The target was a DUF951 domain-containing protein from a Chloroflexota bacterium.

Target sequence, possibly a single domain: MPHESRKDRRRDLPKDRPKDREVVPFEVGDTVVLRKPHPCGSSEWKVYRIGADIGLLCSGCRRRVMLERPIVQRRMKSRTPVKS

Starting nanobody, numbered sequentially like the target: EVQLVESGGGLVQAGDSLRLSCTASGRTSSIYNVAWFRQAPGKEREFVSVIRLRSGYTDYADSVRGRFSISADSAKNTVYLQMNSLKPEDTAVYYCAVGLSSFLYDEPSVSEYDHWGQGTQVTVSS

Predicted complex (target, then binder):
């Protein structure tokens, strides 16, 4: 059987795509919930910087971290965009 | 199971340059951040510079900004600290440290780094 037949079956791919394929339009002020909590116990972060790394302010302890954008996208449970 | 070897320290005059090297071995694929810290006699270990290996992001303590430059050669598993316009205040033991966490703290402390080198002495005479 040709190896090419697998490509045709992939047209019926499940709805779940890897989230790291999407361009997420992070904005300063967005709220992001990550799957793994910070050691202080909080999983909620406020975006304070945008770039190849996303700056995140922990809502629980107010420590500021940076996390590479693809990693934020993969580990994010939810994003609440800031409204203008 | 990450080992770090620092080199390049020495005694120099004020205004001179030095380049420090930090070569990593072992499970180097788990390293996200490489930082330099320094410790002068009687003082706490303080942050000098950091590089994030994947993104290339760099940062510096204010006291060295514009004089020091951090870089990486991923083919050699080596991070460099180019130190220009050295001052007597830069005299310290310089430590290479690696972070295995994907987080990088804006105000880094020693507790955020998982493996450390033995240190290399830099002495700047006036």
């Amino acid at each position: 059987m040709p190896h090419e037949s697998r490509k045709d079956r992939r047209r019926d791919l499940p709805k779940d795509r890897p989230k790291d394929r999407e361009v997420v339009p992070f904005e300063v002020g967005d709220t992001v919930v990550l799957r793994k909590p910070h050691p202080c116990g909080s999983s909620e972060w406020k975006v304070y910087r945008i770039g190849a790394d996303i700056g995140l302010l922990c809502s629980g302890c107010r420590r500021r971290v940076m996390l590479e954008r693809p990693i934020v996208q993969r580990r994010m449970k939810s994003r609440t965009p800031v409204k203008s | 199971e990450v080992q770090l070897v620092e080199s390049g320290g020495g005694l120099v005059q004020a205004g001179d340059s030095l380049r420090l090297s930090c070569t990593a071995s072992g499970r180097t694929s788990s390293i996200y951040n490489v930082a330099w810290f320094r410790q002068a006699p009687g003082k706490e270990r303080e942050f000098v510079s950091v590089i994030r290996l994947r993104s290339g992001y760099t940062d510096y303590a204010d006291s060295v900004r514009g004089r020091f430059s951090i870089s990486a050669d991923s083919a050699k598993n080596t991070v460099y600290l180019q130190m220009n316009s050295l001052k007597p205040e830069d005299t310290a033991v310089y430590y290479c440290a690696v972070g295995l966490s994907s987080f990088l703290y804006d105000e880094p402390s020693v507790s955020e780094y998982d493996h450390w080198g033995q240190g290399t002495q830099v002495t700047v005479s006036s």

Every structure and outcome here came from computation, and none was measured in an experiment.

## Step 1: Arg52Tyr

We evaluated Arg52Tyr, which hurt predicted binding badly. In the binder's CDR2, Arg52 had formed a salt bridge with the target's Asp53 and rested against both that residue and Glu68. With tyrosine there, the binder could not be placed reliably. An acidic patch probably needed the positive charge, which a neutral ring could not supply.

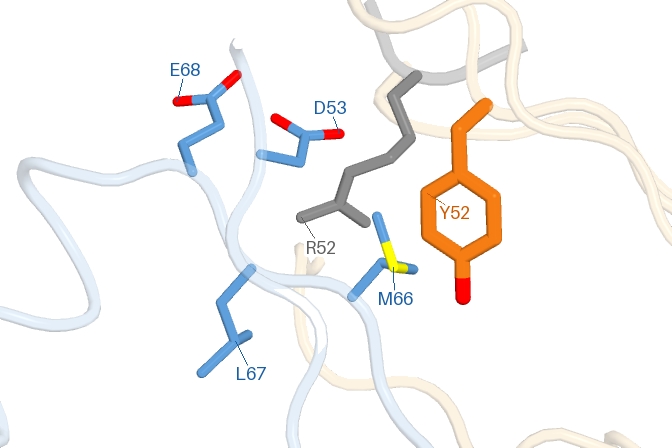
Arg52Tyr near the target's Asp53 and Glu68, with the old side chain gray, the new one orange and target residues blue. Here and below, any dashes link polar atoms that lie close in one sampled model; some don't hold up in repeat predictions, and the text doesn't count them.

## Step 2: Arg52Thr and Leu104Ser

Arg52Thr with Leu104Ser left the modelled hold on the target much looser than that of the current lead, still the starting design. The binder's Leu104, in CDR3, had lain against the target's Met66, and their backbones had shared a hydrogen bond. The variant gave no trustworthy pose. It had given up both a charge and a hydrophobic side chain, and either loss could have been responsible.

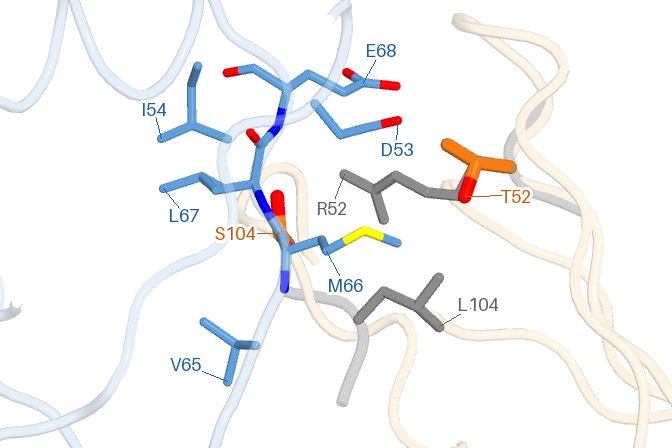
Arg52Thr and Leu104Ser, overlaid on the earlier design's pose, with the target's Asp53, Met66 and Glu68.

## Step 3: Tyr32Arg and Tyr105Gly

Judged against the current lead, the variant with Tyr32Arg and Tyr105Gly had a looser predicted hold. The binder's Tyr32, in CDR1, had leaned on the target's helical Ile71. Its Tyr105, in CDR3, had hydrogen-bonded to the target's His38 and nestled against His38, Arg63 and Val65. The new pose was uncertain. Glycine offered nothing to fill that site, and arginine may have suited isoleucine poorly, but the effects could not be separated.

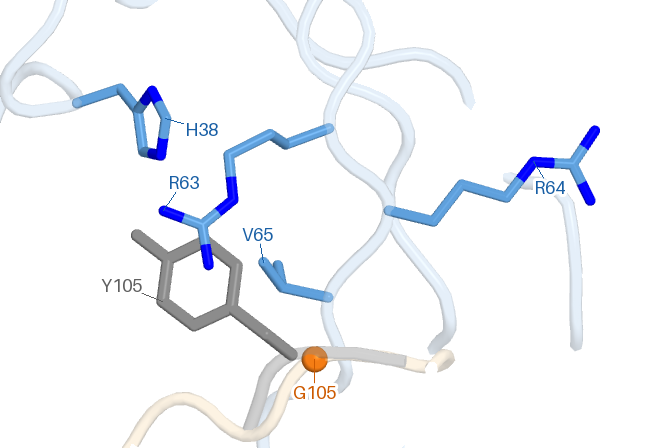
Tyr105Gly beside the target's His38, Arg63 and Val65.

## Step 4: Tyr105Val

Honestly, the Tyr105Val mutant looked like a setback in the prediction. Valine still touched the target's Arg63, but the contact with Val65 was gone, as were the packing and hydrogen bond with His38. This change came alone, so it suggested that the site favored tyrosine's reach and perhaps its hydroxyl.

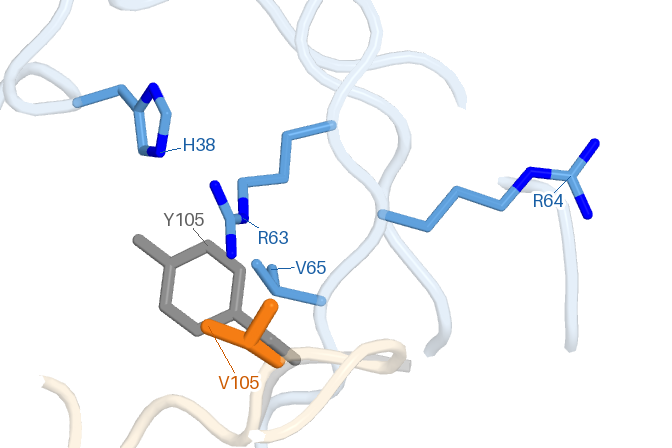
Tyr105Val with the target's His38, Arg63 and Val65.

## Step 5: Leu104Arg

Our model estimated that Leu104Arg sharply diminished binding. The binder's leucine had met the target's Met66 through both backbone and side chain, while arginine yielded no dependable pose. A backbone hydrogen bond requires no particular side chain in principle, so I would infer that leucine's shape and nonpolar surface helped seat this part of the loop.

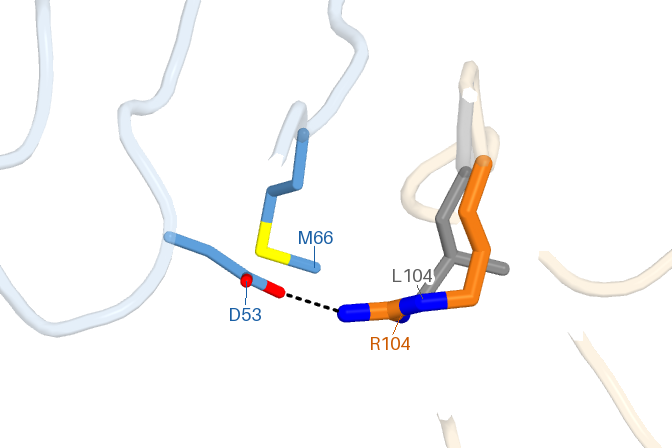
Leu104Arg near the target's Asp53 and Met66.

## Step 6: Phe103Ile and Leu104Tyr

When Phe103Ile and Leu104Tyr were introduced, predicted binding weakened greatly. The binder's Phe103, in CDR3, had sat against a hydrophobic patch formed by the target's Trp45, Val65 and Leu67. The variant's placement was too uncertain to read new contacts from. Reshaping neighboring residues may have spoiled the fit along the target's strand, though neither could be blamed alone.

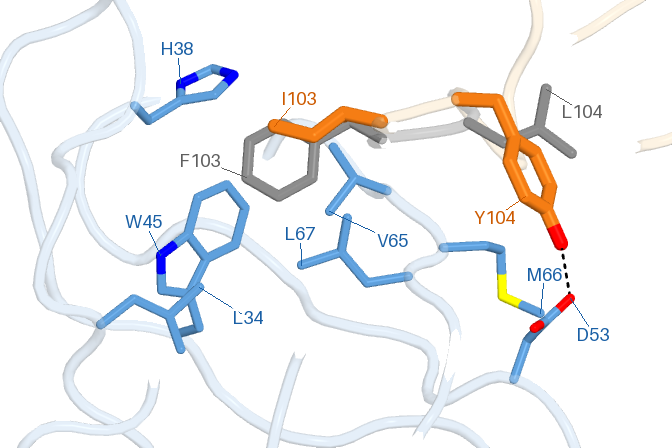
Phe103Ile and Leu104Tyr with the target's Trp45, Val65, Met66 and Leu67.

## Step 7: Arg52Leu and Tyr105Phe

We next evaluated Arg52Leu with Tyr105Phe, which did heavy damage to computed binding. No reliable complex emerged. Leucine could not form the salt bridge to the target's Asp53, and phenylalanine kept a ring but lacked the hydroxyl that had probably bonded to the target's His38. Losing Arg52 alone had been very costly, so this said little about the hydroxyl.

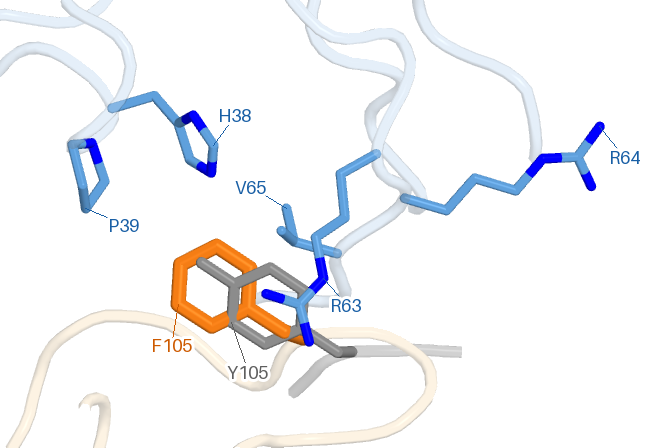
Tyr105Phe beside the target's His38, Arg63 and Val65.

## Step 8: Phe103Val and Tyr105Trp

Phe103Val with Tyr105Trp left the predicted grip looser than the current lead's. The original rings had flanked the target's Val65, and their replacements produced no convincing pose. Valine may have been too short for the hydrophobic patch, or tryptophan too broad for the space by the target's His38.

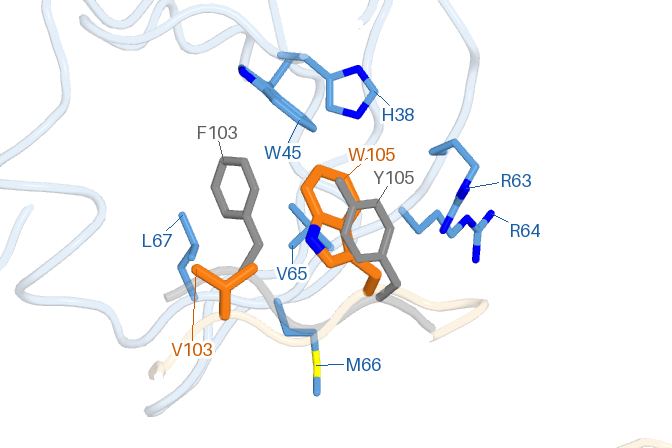
Phe103Val and Tyr105Trp with the target's His38, Trp45, Val65 and Leu67.

## Step 9: Ser55His and Tyr105Phe

Compared with the current lead, the variant carrying Ser55His and Tyr105Phe had a far looser modelled hold. The binder's Ser55, in CDR2, had hydrogen-bonded to the target's Asp53. The variant's position could not be settled. Histidine's bulk or the missing tyrosine hydroxyl might have explained it, but Tyr105Phe was again not tested alone.

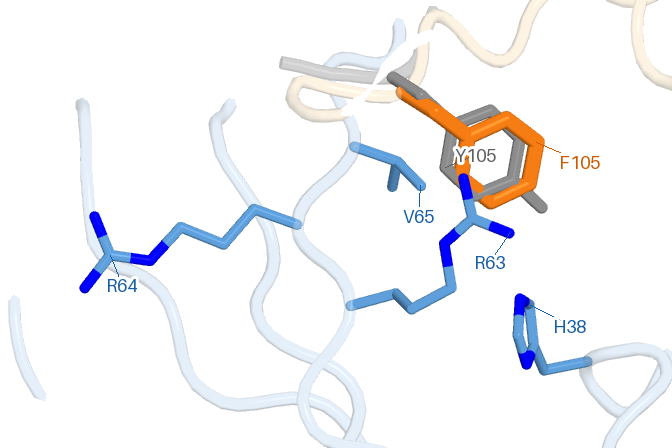
Tyr105Phe with the target's His38, Arg63, Arg64 and Val65.

## Step 10: Ser55Arg

Frankly, Ser55Arg looked like a move backward for predicted binding. The arginine gave up serine's hydrogen bond to the target's Asp53 and only grazed Glu68. Elsewhere, the binder's Arg52 gained a hydrogen bond to the backbone of the target's Met66, and its Arg54 gained a salt bridge with Glu68. However, the binder's Tyr32 came away from Ile71, and its Tyr57 from Met66. A long side chain here seemed to shift the interface without improving it, even beside acidic residues.

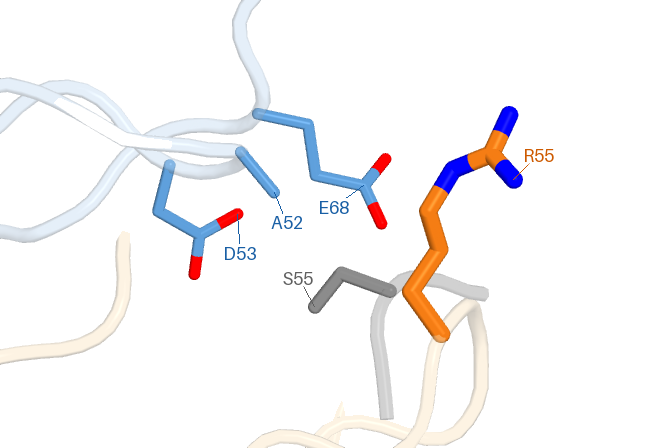
Ser55Arg near the target's Asp53 and Glu68.

## Step 11: Ser109Tyr and Glu112Asp

The model estimated that Ser109Tyr with Glu112Asp boosted binding, and this became the current lead. Both changes lay in CDR3. Ser109 had made no lasting contact, whereas tyrosine lay against the target's Arg63, and the shorter Asp112 preserved the salt bridge to that same arginine. A ring and a carboxylate are natural partners for arginine, though neither change was isolated.

The binder's Arg52 also gained a hydrogen bond to the backbone of the target's Met66. Its Tyr32 lost touch with Ile71, and its Ser55 lost the bond to Asp53, so those contacts appeared dispensable.

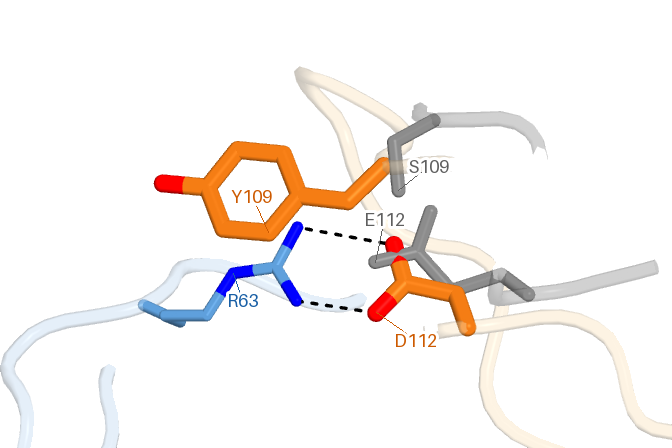
Ser109Tyr and Glu112Asp around the target's Arg63.

## Step 12: Leu104Met and Tyr105Met

With Leu104Met and Tyr105Met added to the new lead, computed binding weakened severely. The binder's Leu104 had supplied the backbone bond to the target's Met66, and its Tyr105 had engaged His38, Arg63 and Val65. The double methionine variant had no credible placement. Hydrophobicity alone was apparently not enough, perhaps because flexible chains could not reproduce the original shapes.

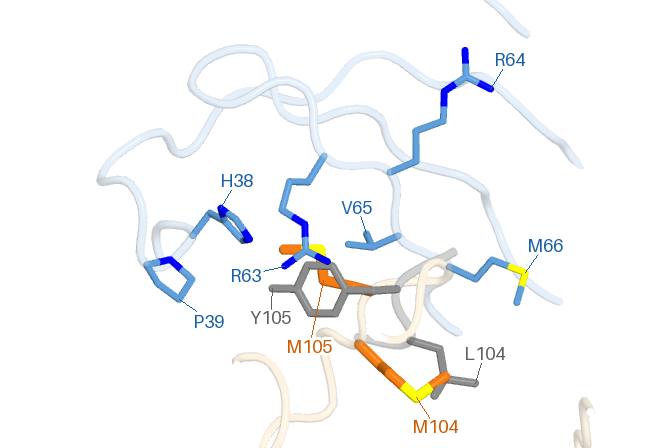
Leu104Met and Tyr105Met, overlaid on the earlier design's pose, with the target's His38, Arg63, Val65 and Met66.

## Step 13: Phe103Ile

We evaluated Phe103Ile by itself, and it hurt predicted binding. In the current lead, the binder's Phe103 had reached the target's Leu34, His38, Trp45, Val65 and Leu67. Isoleucine retained only Val65 and Leu67. The reduced coverage may have mattered, but so may isoleucine's branching close to the backbone, which restricts how it can sit.

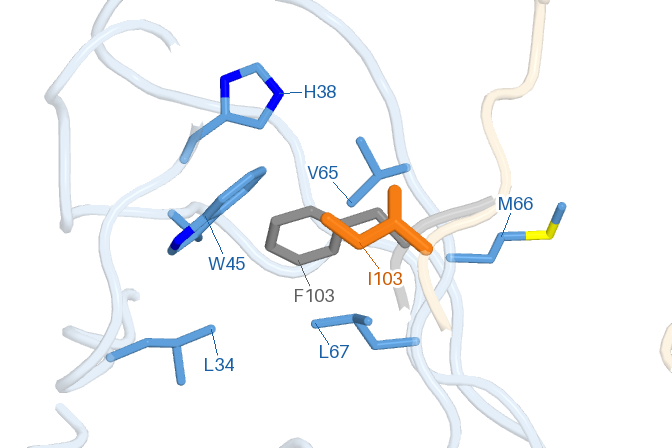
Phe103Ile among the target's Leu34, His38, Trp45, Val65 and Leu67.

## Step 14: Leu104Asn and Tyr109Phe

Leu104Asn with Tyr109Phe left the expected hold far looser than the current lead's. The binder's Leu104 had been backbone-bonded to the target's Met66, and its Tyr109 had rested on Arg63, but the variant gave no pose firm enough to interpret. Phenylalanine preserved the ring, and every earlier replacement of Leu104 had accompanied a large predicted loss, so asparagine was the likelier cause.

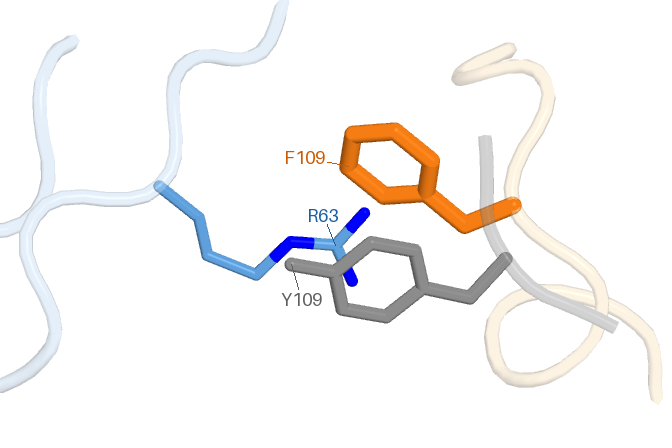
Tyr109Phe, overlaid on the earlier design's pose, beside the target's Arg63.

## Step 15: Leu53Trp

Judged against the current lead, the Leu53Trp variant had a firmer predicted hold, and it took over as lead. Neither leucine nor tryptophan at this CDR2 position made steady contact with the target, so the contacts did not explain the gain. An effect on the loop carrying the binder's Arg52 was possible, but only a guess.

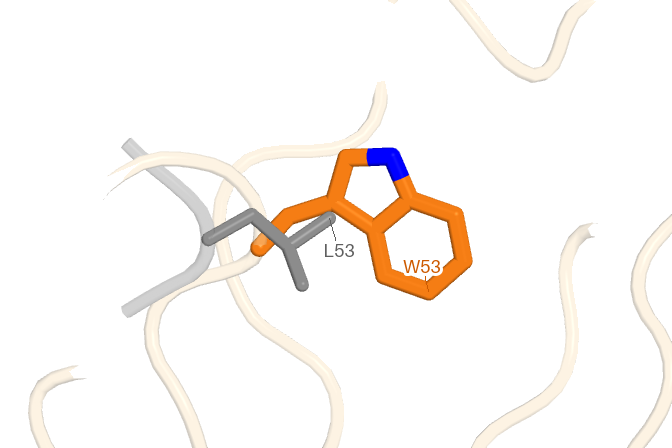
Leu53Trp, with no target residue close enough to be drawn.

## Step 16: Ser102Gly and Phe103Leu

Honestly, the mutant with Ser102Gly and Phe103Leu looked like an improvement in predicted binding, and both changes were kept. The binder's Ser102, in CDR3, had hydrogen-bonded to the target's Arg75, while glycine merely brushed Met66 and Leu67. Leu103 kept the target's Val65 and Leu67 but lost Leu34, His38 and Trp45. Meanwhile, the binder's Ser101 backbone picked up a hydrogen bond to Arg75, and its Tyr32 returned to Ile71.

Leucine thus touched the same residues as isoleucine had, with a different outcome. Glycine's flexibility may have let the loop settle toward the target's helix, or leucine's shape may have fitted better. The pairing left that open.

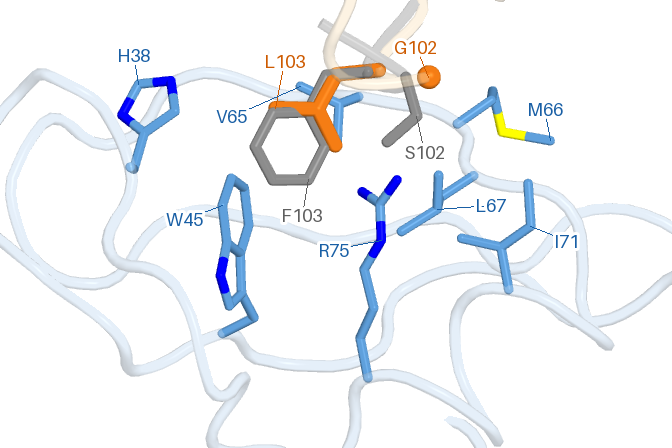
Ser102Gly and Phe103Leu with the target's Val65, Met66, Leu67, Ile71 and Arg75.

## What this target wanted

The best design overall carried Leu53Trp, Ser102Gly, Phe103Leu, Ser109Tyr and Glu112Asp. It was predicted to bind far better than the starting nanobody, with a confidently modelled interface.

Final sequence: EVQLVESGGGLVQAGDSLRLSCTASGRTSSIYNVAWFRQAPGKEREFVSVIRWRSGYTDYADSVRGRFSISADSAKNTVYLQMNSLKPEDTAVYYCAVGLSGLLYDEPYVSDYDHWGQGTQVTVSS

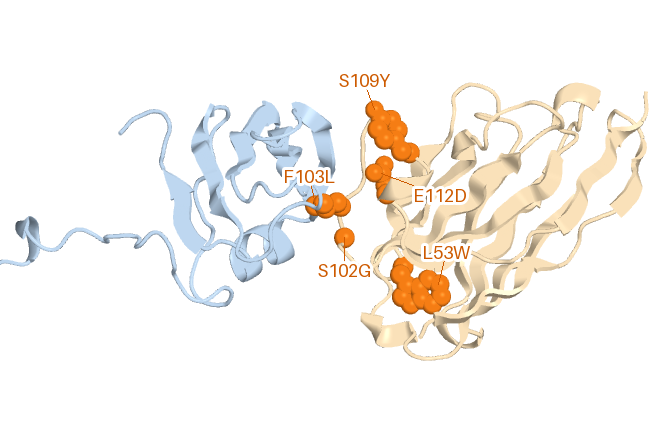
The final complex, with the target pale blue, the binder pale orange and side chains that differ from the start as orange spheres.

The predictions favored a CDR3 laid along the target's strand from Arg63 to Leu67, with the binder's Leu104 and Asp106 bonded backbone to backbone with Met66 and Arg64. They favored leucine at binder position 104 and tyrosine at 105, reaching the target's His38. Position 103 suited a hydrophobic side chain over the target's Val65 and Leu67, either phenylalanine or leucine paired with Gly102. Around the target's Arg63, they favored the binder's Tyr109 together with an acidic residue at 112.

In CDR2, the predictions favored arginine at 52, bridging to the target's Asp53 and Glu68, with the binder's Arg54 also meeting Glu68. Tryptophan at binder position 53 helped for reasons unexplained. At the target's helix, the final model had the binder's Tyr32 against Ile71, and both Tyr32 and the Ser101 backbone bonded to Arg75.

The predictions argued against removing the binder's charge at 52, replacing Leu104 or Tyr105, enlarging Ser55, or putting isoleucine or valine at 103, though several of those substitutions were seen only in pairs.